# Nanobody mutations at a helical site on a YbaK domain protein

The target is a YbaK/aminoacyl-tRNA synthetase-associated domain-containing protein from Intestinibaculum porci. The site is a largely hydrophobic patch formed by helices and an adjoining loop. All structures and binding effects described here are computed rather than measured.

Target sequence: MTKEEVLQTLETLGITYTKVDHEAIETMDGLDKVEKQLNHRVAKNLFLTNRQKTRFYLLLTVGDKKFKTKELSHQINSARLSFGSGEDMERLLGCHPGSASILGLLNDQEGKVQLLIDEDLLQDDYICAHPCFNTSTLKMKKDDVITIFLPYVKHDYIAVKLIGE

Starting nanobody: QVQLQESGGGLVQPGGSLRLSCAASGSISNIFMLGWYRQAPGKQRELVAAIYMLGTIKYADSVKGRFTISRDNAKNTVYLQMNSLKPEDTAVYYCTALKPRGPNLYWGQGTQVTVSS

Predicted starting complex, target first:
């Protein structure tokens, strides 16, 4: 799945976006620069799996929270969760390493990835995420993502309450 | 395949109204979105209004409050009521249909809307 295919799909769906092109974000300074250009926080997208690799999850959370897998596992009544492999992420979400994204659900036609969204992000007017490539970041209206994109890709989400630190 | 037939375009004075219609036929049982795009000379094609399968309706900011999209499922027809028309609304208006599988975006032939004194 290419960046152009992701952008074309958003345009076809009538989902407007602001795009910032940048080098791969490897530092907090790089992230800060993108967030200032977009005037919005960028959601952290975490690809997770259970020990048996029979269930896969995509968690969107606030970037400044320290994610604890035990907190999430307990809340969704799942066995121990761990980060999914880059190979599984590319296979299921069509995302390059380091670029896990809610927009990767375009690739999950069999519905194998369960979306989890931090309740704090649901309070925002926008969601910022990569188009499955870590050299661009998009700002989209949250309501467009929830009410148009998610039904289009036939995914729902589970809202989760993450304390983090 | 989906076939889309548009009607209702024309010339109208500023402040006037037009109603566009688009009849959908063919393989129409699983359409995710029906809507209208427009393209003015020298500009990119833009979404004007859409109705999504689960009932969400979206309008471009430039037409909100002036245009109304509606759908008659029995006739498989989508309408665009355009009120308080402005010269900036001059464009070719395209009916569109999107199916959920694959890149299955279908377009009508387009109908010209001209808003001029």
């Amino acid at each position: 799945m290419t960046k152009e295919e992701v952008l074309q799909t958003l345009e076809t769906l009538g989902i407007t976006y602001t795009k910032v092109d940048h080098e791969a974000i490897e530092t907090m300074d790089g992230l800060d620069k993108v967030e200032k250009q977009l005037n919005h926080r960028v959601a952290k997208n975490l690809f997770l799996t259970n020990r048996q690799k029979t269930r896969f999850y995509l968690l969107l959370t606030v970037g400044d929270k320290k994610f604890k897998t035990k907190e999430l596992s307990h809340q969704i009544n799942s066995a121990r969760l761990s980060f999914g492999s880059g190979e599984d992420m590319e296979r299921l979400l069509g995302c390059h390493p380091g670029s896990a994204s809610i927009l990767g659900l375009l690739n999950d036609q069999e519905g194998k990835v369960q979306l989890l969204i931090d309740e704090d992000l649901l309070q925002d007017d926008y969601i910022c995420a990569h188009p499955c490539f870590n050299t661009s970041t998009l700002k989209m209206k949250k309501d467009d993502v929830i009410t148009i994109f998610l039904p289009y890709v036939k995914h729902d989400y589970i809202a989760v309450k993450l304390i983090g630190e | 395949q989906v076939q889309l037939q548009e009607s209702g375009g024309g010339l109208v004075q500023p402040g006037g109204s037009l109603r566009l219609s688009c009849a959908a036929s063919g393989s129409i049982s699983n359409i995710f979105m029906l809507g209208w795009y427009r393209q003015a000379p020298g500009k990119q094609r833009e979404l004007v209004a859409a109705i999504y399968m689960l009932g969400t309706i979206k309008y471009a900011d430039s037409v909100k409050g002036r245009f109304t999209i509606s759908r008659d499922n029995a006739k498989n027809t989508v309408y665009l009521q355009m009120n308080s028309l402005k010269p900036e609304d001059t464009a070719v208006y395209y009916c569109t249909a999107l199916k959920p599988r694959g890149p299955n975006l279908y377009w009508g032939q387009g109908t010209q809307v001209t808003v001029s004194s």

Numbering is sequential along each chain and follows no antibody scheme. The nanobody initially covers target T12, L13 and G14 on one side of the patch and D144, I148, P151 and Y152 on the other. Every mutation is in the nanobody, and each mutant is compared with the parent sequence, the best design up to that point.

## 1. F32D+L54F

In CDR1, F32 packs against target L13, I148, P151 and Y152, while L54 in CDR2 rests on P151. The mutant shows a large predicted loss and has no reliable pose. Burying a charge against hydrophobic residues is probably costly, although the bulkier F54 may contribute.

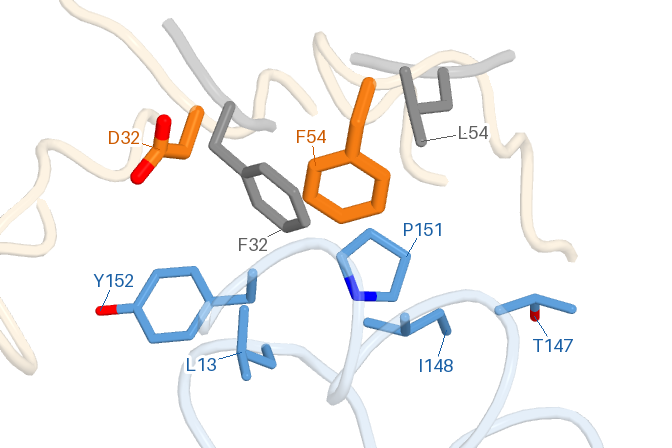
F32D+L54F near target L13, T147, I148, P151 and Y152, with old side chains gray, new ones orange and target residues blue. In every panel, a dashed line is a polar contact in that particular model; some don't hold up in repeat predictions, and the text doesn't count them.

## 2. F32W+Y52L

This pair alters F32 and also Y52 in CDR2, which contacts target L13 and I148 and hydrogen bonds to the L13 backbone. The modelled interaction gets much weaker, with no dependable placement of the nanobody. Leucine cannot supply the tyrosine's hydrogen bond, and tryptophan may crowd the patch.

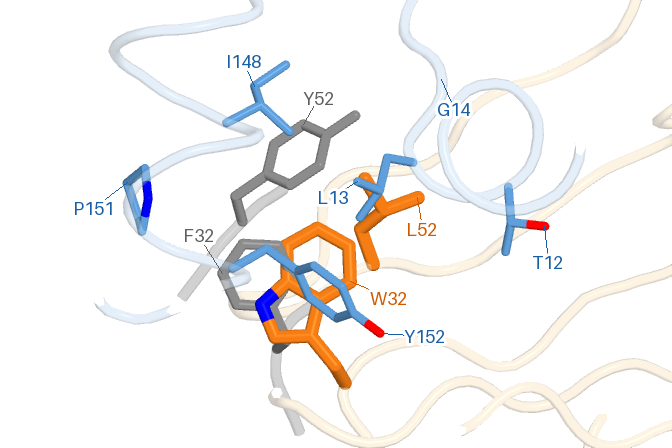
F32W+Y52L beside target T12, L13, G14, I148, P151 and Y152.

## 3. M53L+I57T

Neither CDR2 residue touches the target consistently. Predicted binding is essentially unchanged. The replacements also stay clear of the target, which may explain the tolerance. Elsewhere, nanobody P100 gains a backbone hydrogen bond to target Y152, while framework Y37 and L47 lose their contacts.

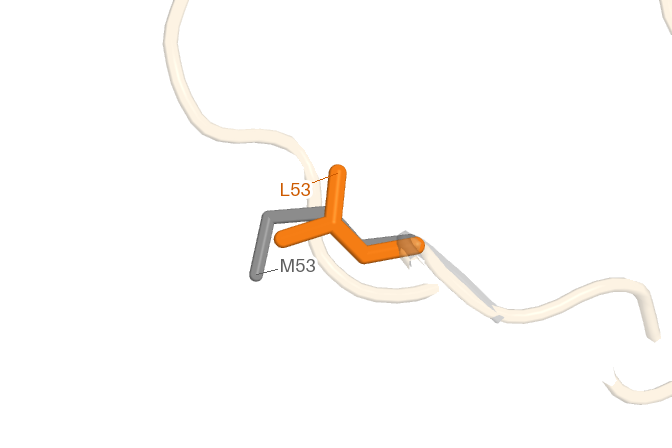
M53L, with no target residue close enough to be drawn.

## 4. F32M+T56S

F32 lies on the hydrophobic patch, whereas T56 in CDR2 only grazes target T147 and I148. The modelled interaction stays about level. M32 retains contact with I148 and Y152, and S56 remains peripheral. An aromatic ring therefore seems dispensable at position 32.

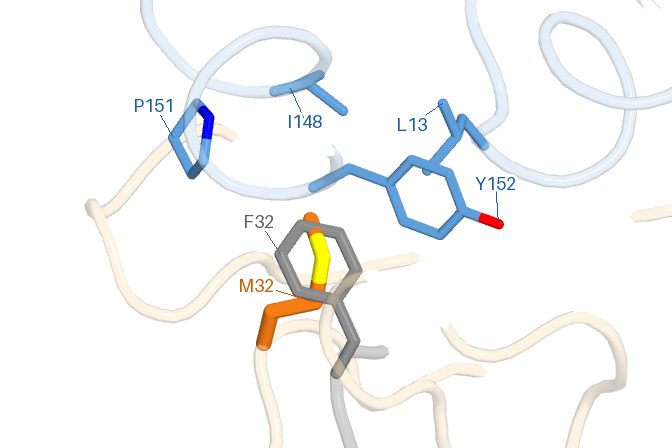
F32M against target L13, I148, P151 and Y152.

## 5. F32T+L98I

Here F32 changes together with L98, a CDR3 residue that packs against target T12, L13 and Y152. The result is a predicted loss. I98 keeps all three partners, but T32 only brushes P151 and Y152. Threonine may be too polar for this surface, though the altered branching at 98 could also matter.

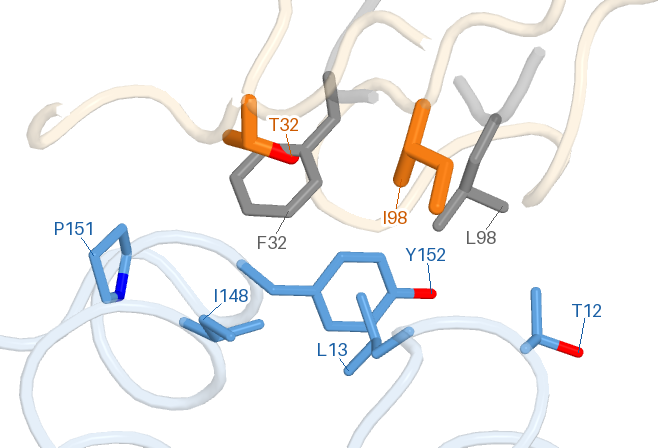
F32T+L98I near target T12, L13, I148, P151 and Y152.

## 6. G102K+N104P

In CDR3, G102 lightly touches target Y152 and N104 has no stable contact. The modelled interaction gets stronger, and this mutant becomes the parent sequence. K102 makes a backbone hydrogen bond to Y152, and neighbouring R101 now bonds to the backbone of target L105 and L106. P104 stays off the target, and framework Y37 and L47 lose their contacts. Removing glycine and adding proline may settle the loop so that R101 can engage, but the two effects are not separated.

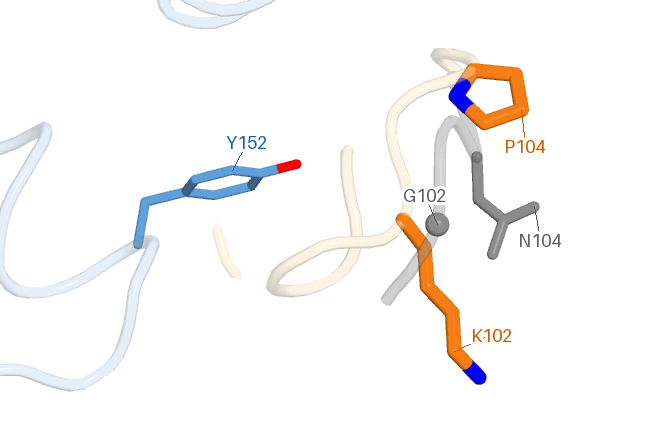
G102K+N104P beside target Y152.

## 7. Y52E+P103A

Y52 bonds to the target L13 backbone and lies against I148, while P103 in CDR3 grazes Y152. A large predicted loss follows, and the pose becomes uncertain. Glutamate probably suits the hydrophobic surface poorly and cannot normally donate a hydrogen bond to a backbone carbonyl. Losing the proline may also loosen CDR3.

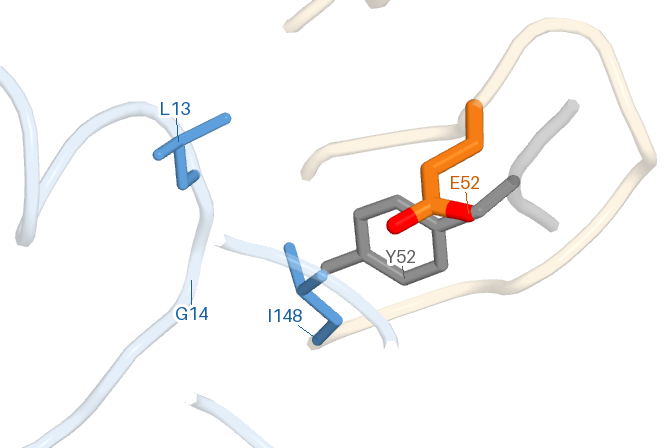
Y52E near target L13, G14 and I148.

## 8. Y52I+K58L

Alongside Y52, K58 in CDR2 hydrogen bonds to the target G14 backbone, forms a salt bridge with D144 and contacts I148. Predicted binding falls sharply, leaving no trustworthy pose. Two aliphatic side chains cannot reproduce these polar interactions, which probably help to position CDR2.

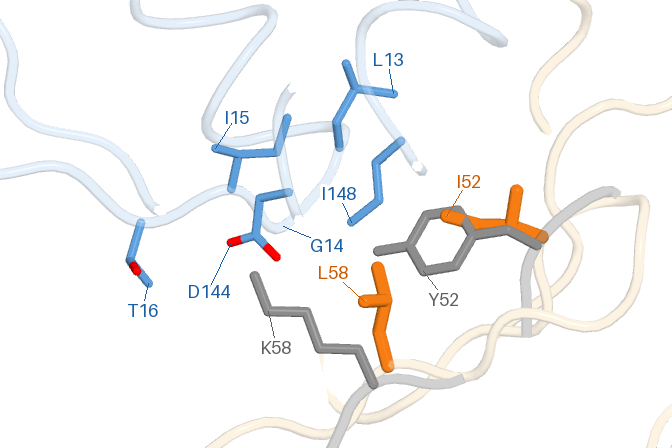
Y52I+K58L near target L13, G14, I15, T16, D144 and I148.

## 9. F32V

F32 still spans target L13, I148, P151 and Y152. This single mutation gives a predicted gain and is carried forward. V32 itself packs only against Y152, but nanobody L54 now contacts target T147, T56 hydrogen bonds to T147, and R101 forms a backbone-to-backbone bond with Y152. The hydrogen bonds from K58 to G14 and from K102 to Y152 disappear. A compact nonpolar residue may let the surrounding loops seat better. Threonine is similar in shape but polar, which could explain the different result in mutant 5, although that also carries L98I.

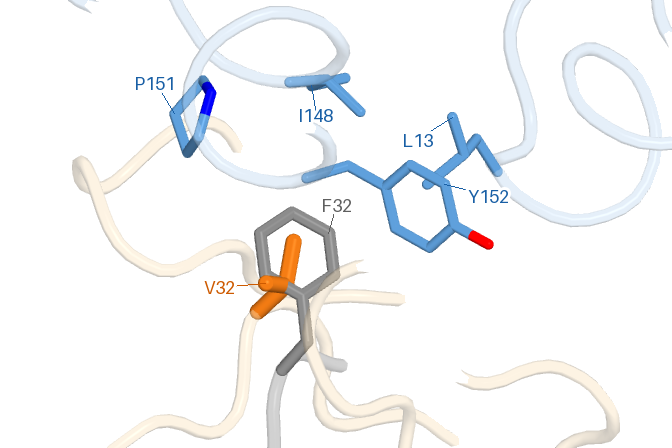
F32V beside target L13, I148, P151 and Y152.

## 10. M33R+K102A

M33 in CDR1 lightly touches target T12 and L13, and K102 now only grazes Y152. The modelled interaction gets weaker. R33 bonds to the T12 backbone and A102 remains marginal, but nanobody L98 loses its packing against T12 and L13, as does K58 against I148. The new bond may come at the expense of hydrophobic contact, although neither mutation is isolated.

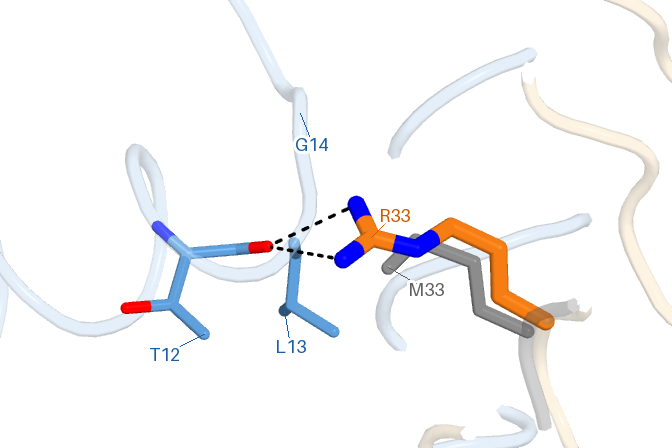
M33R near target T12, L13 and G14.

## 11. L98F+R101N

L98 covers target T12, L13 and Y152. R101 hydrogen bonds to the backbone of target L105, L106, D108 and V153, packs against Q109 and V153, and pairs its own backbone with that of Y152. The predicted loss is large. F98 no longer contacts Y152, and N101 keeps only the packing and the Y152 bond. Asparagine is probably too short to reach the other backbone groups, and phenylalanine may fit poorly at 98.

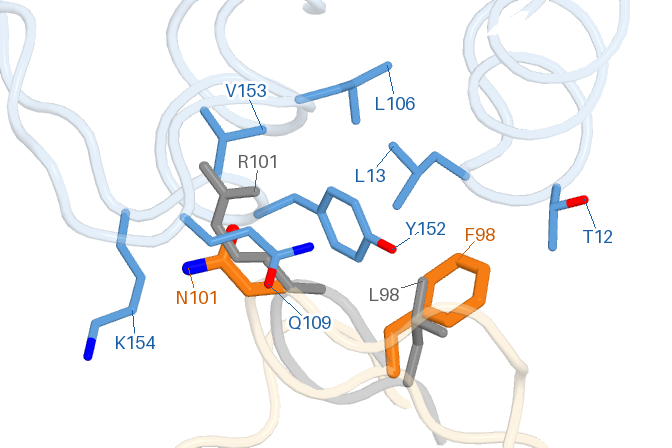
L98F+R101N near target T12, L13, L106, Q109, Y152, V153 and K154.

## 12. I28L+I31F

Neither CDR1 isoleucine makes a persistent target contact. The pair yields a predicted gain and joins the parent sequence. The new residues also stay off the target, yet V32 gains packing on target P151, P100 gains packing on Y152, and K58 recovers its bond to G14. An indirect effect on loop shape is plausible, but the contacts do not reveal the cause.

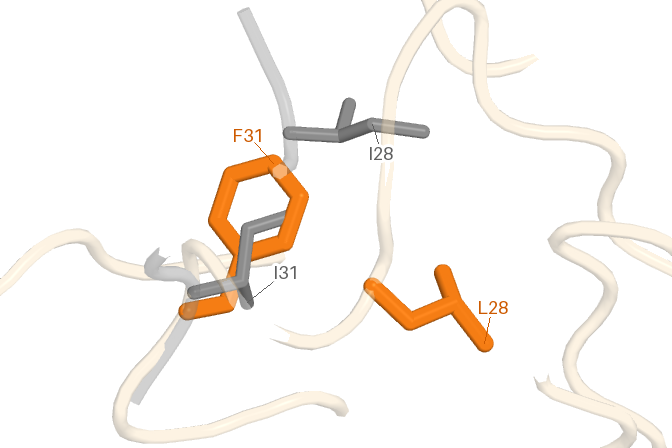
I28L+I31F, with the old nanobody overlaid on the new pose and no target residue close enough to be drawn.

## 13. L54F+R101N

L54 now packs against target T147 and P151, and R101 holds its network of backbone hydrogen bonds. Binding is predicted to weaken. F54 retains only P151, while N101 keeps the Y152 bond and V153 packing but loses the rest. The recurring loss of this network points to a need for arginine's reach, although R101N is never tested alone.

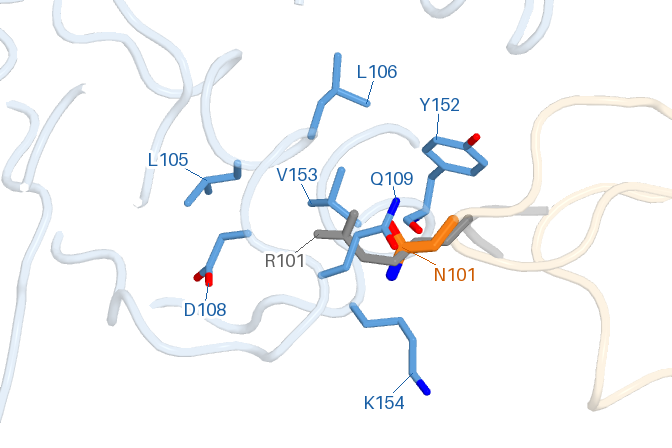
R101N near target L105, L106, D108, Q109, Y152, V153 and K154.

## 14. L98N+L105I

L98 contacts target T12, L13 and Y152, and nanobody L105, also in CDR3, rests on T12. The modelled interaction becomes far weaker. N98 only skims its former partners and I105 has no stable contact. Nanobody V32, T56 and P100 each lose a contact too. A polar amide is probably a poor substitute for leucine here, and the change at 105 may compound the effect.

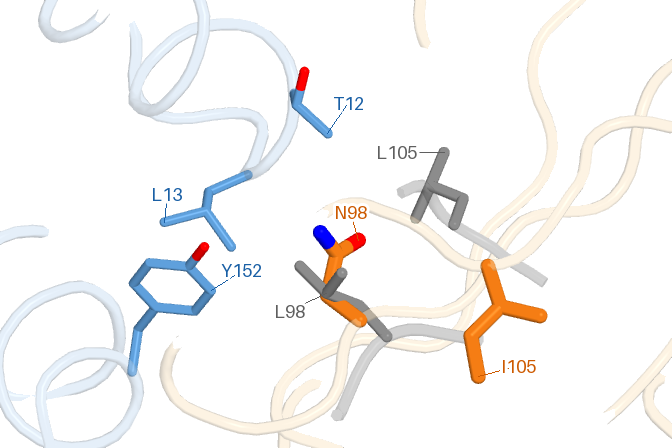
L98N+L105I beside target T12, L13 and Y152.

## 15. Y52I

Y52 packs against target L13 and I148 and bonds to the L13 backbone. Replacing it alone produces a large predicted loss. I52 contacts T147 and I148 but loses L13 entirely, and nanobody L54 and T56 lose their contacts. New contacts from nanobody Y37, L47 and P104 do not compensate. Tyrosine appears to bridge both sides of the site with its ring and hydroxyl, which also fits the losses in mutants carrying leucine or glutamate here.

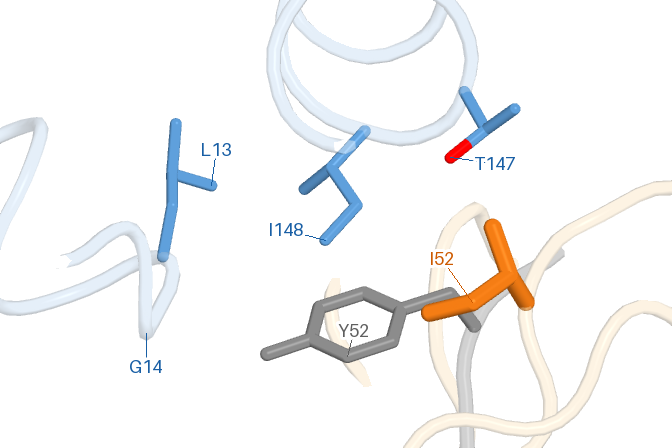
Y52I near target L13, G14, T147 and I148.

## The best design and what the predictions favor

The best design is mutant 12, which carries I28L+I31F+F32V+G102K+N104P. It shows a large predicted gain over the starting nanobody, and its interface is modelled with confidence.

Final nanobody: QVQLQESGGGLVQPGGSLRLSCAASGSLSNFVMLGWYRQAPGKQRELVAAIYMLGTIKYADSVKGRFTISRDNAKNTVYLQMNSLKPEDTAVYYCTALKPRKPPLYWGQGTQVTVSS

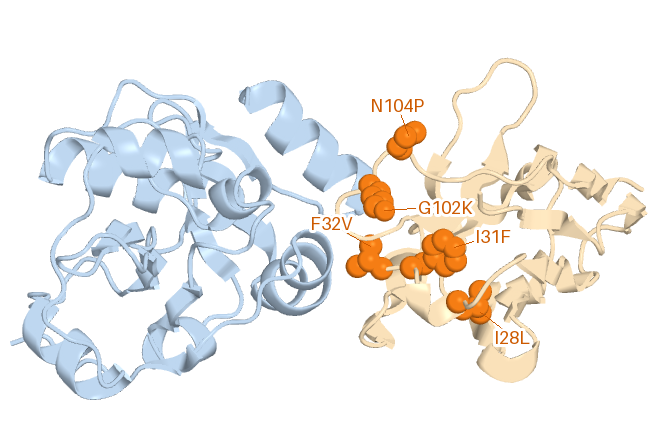
The final complex, with the target pale blue, the nanobody pale orange and side chains that differ from the start as orange spheres.

The predictions favor nonpolar side chains of modest size over target T12, L13, P151 and Y152, supplied by nanobody V32 and L98 with support from M33, L54, P100 and L105. Polar anchors surround them. Y52 bonds to the target L13 backbone while covering I148, K58 reaches G14 and D144, T56 bonds to T147, and R101 extends to the backbone of target L105, L106, D108 and V153. Residues with little direct contact in CDR1 and CDR3 can also improve the modelled interaction, possibly by shaping the loops.

The clearest change to avoid is replacing Y52. With less certainty, because the mutations come in pairs, the predictions also disfavor polar residues at 32 or 98, bulky aromatics at 54 or 98, tryptophan at 32, arginine at 33, removing the charge at 58 and shortening R101.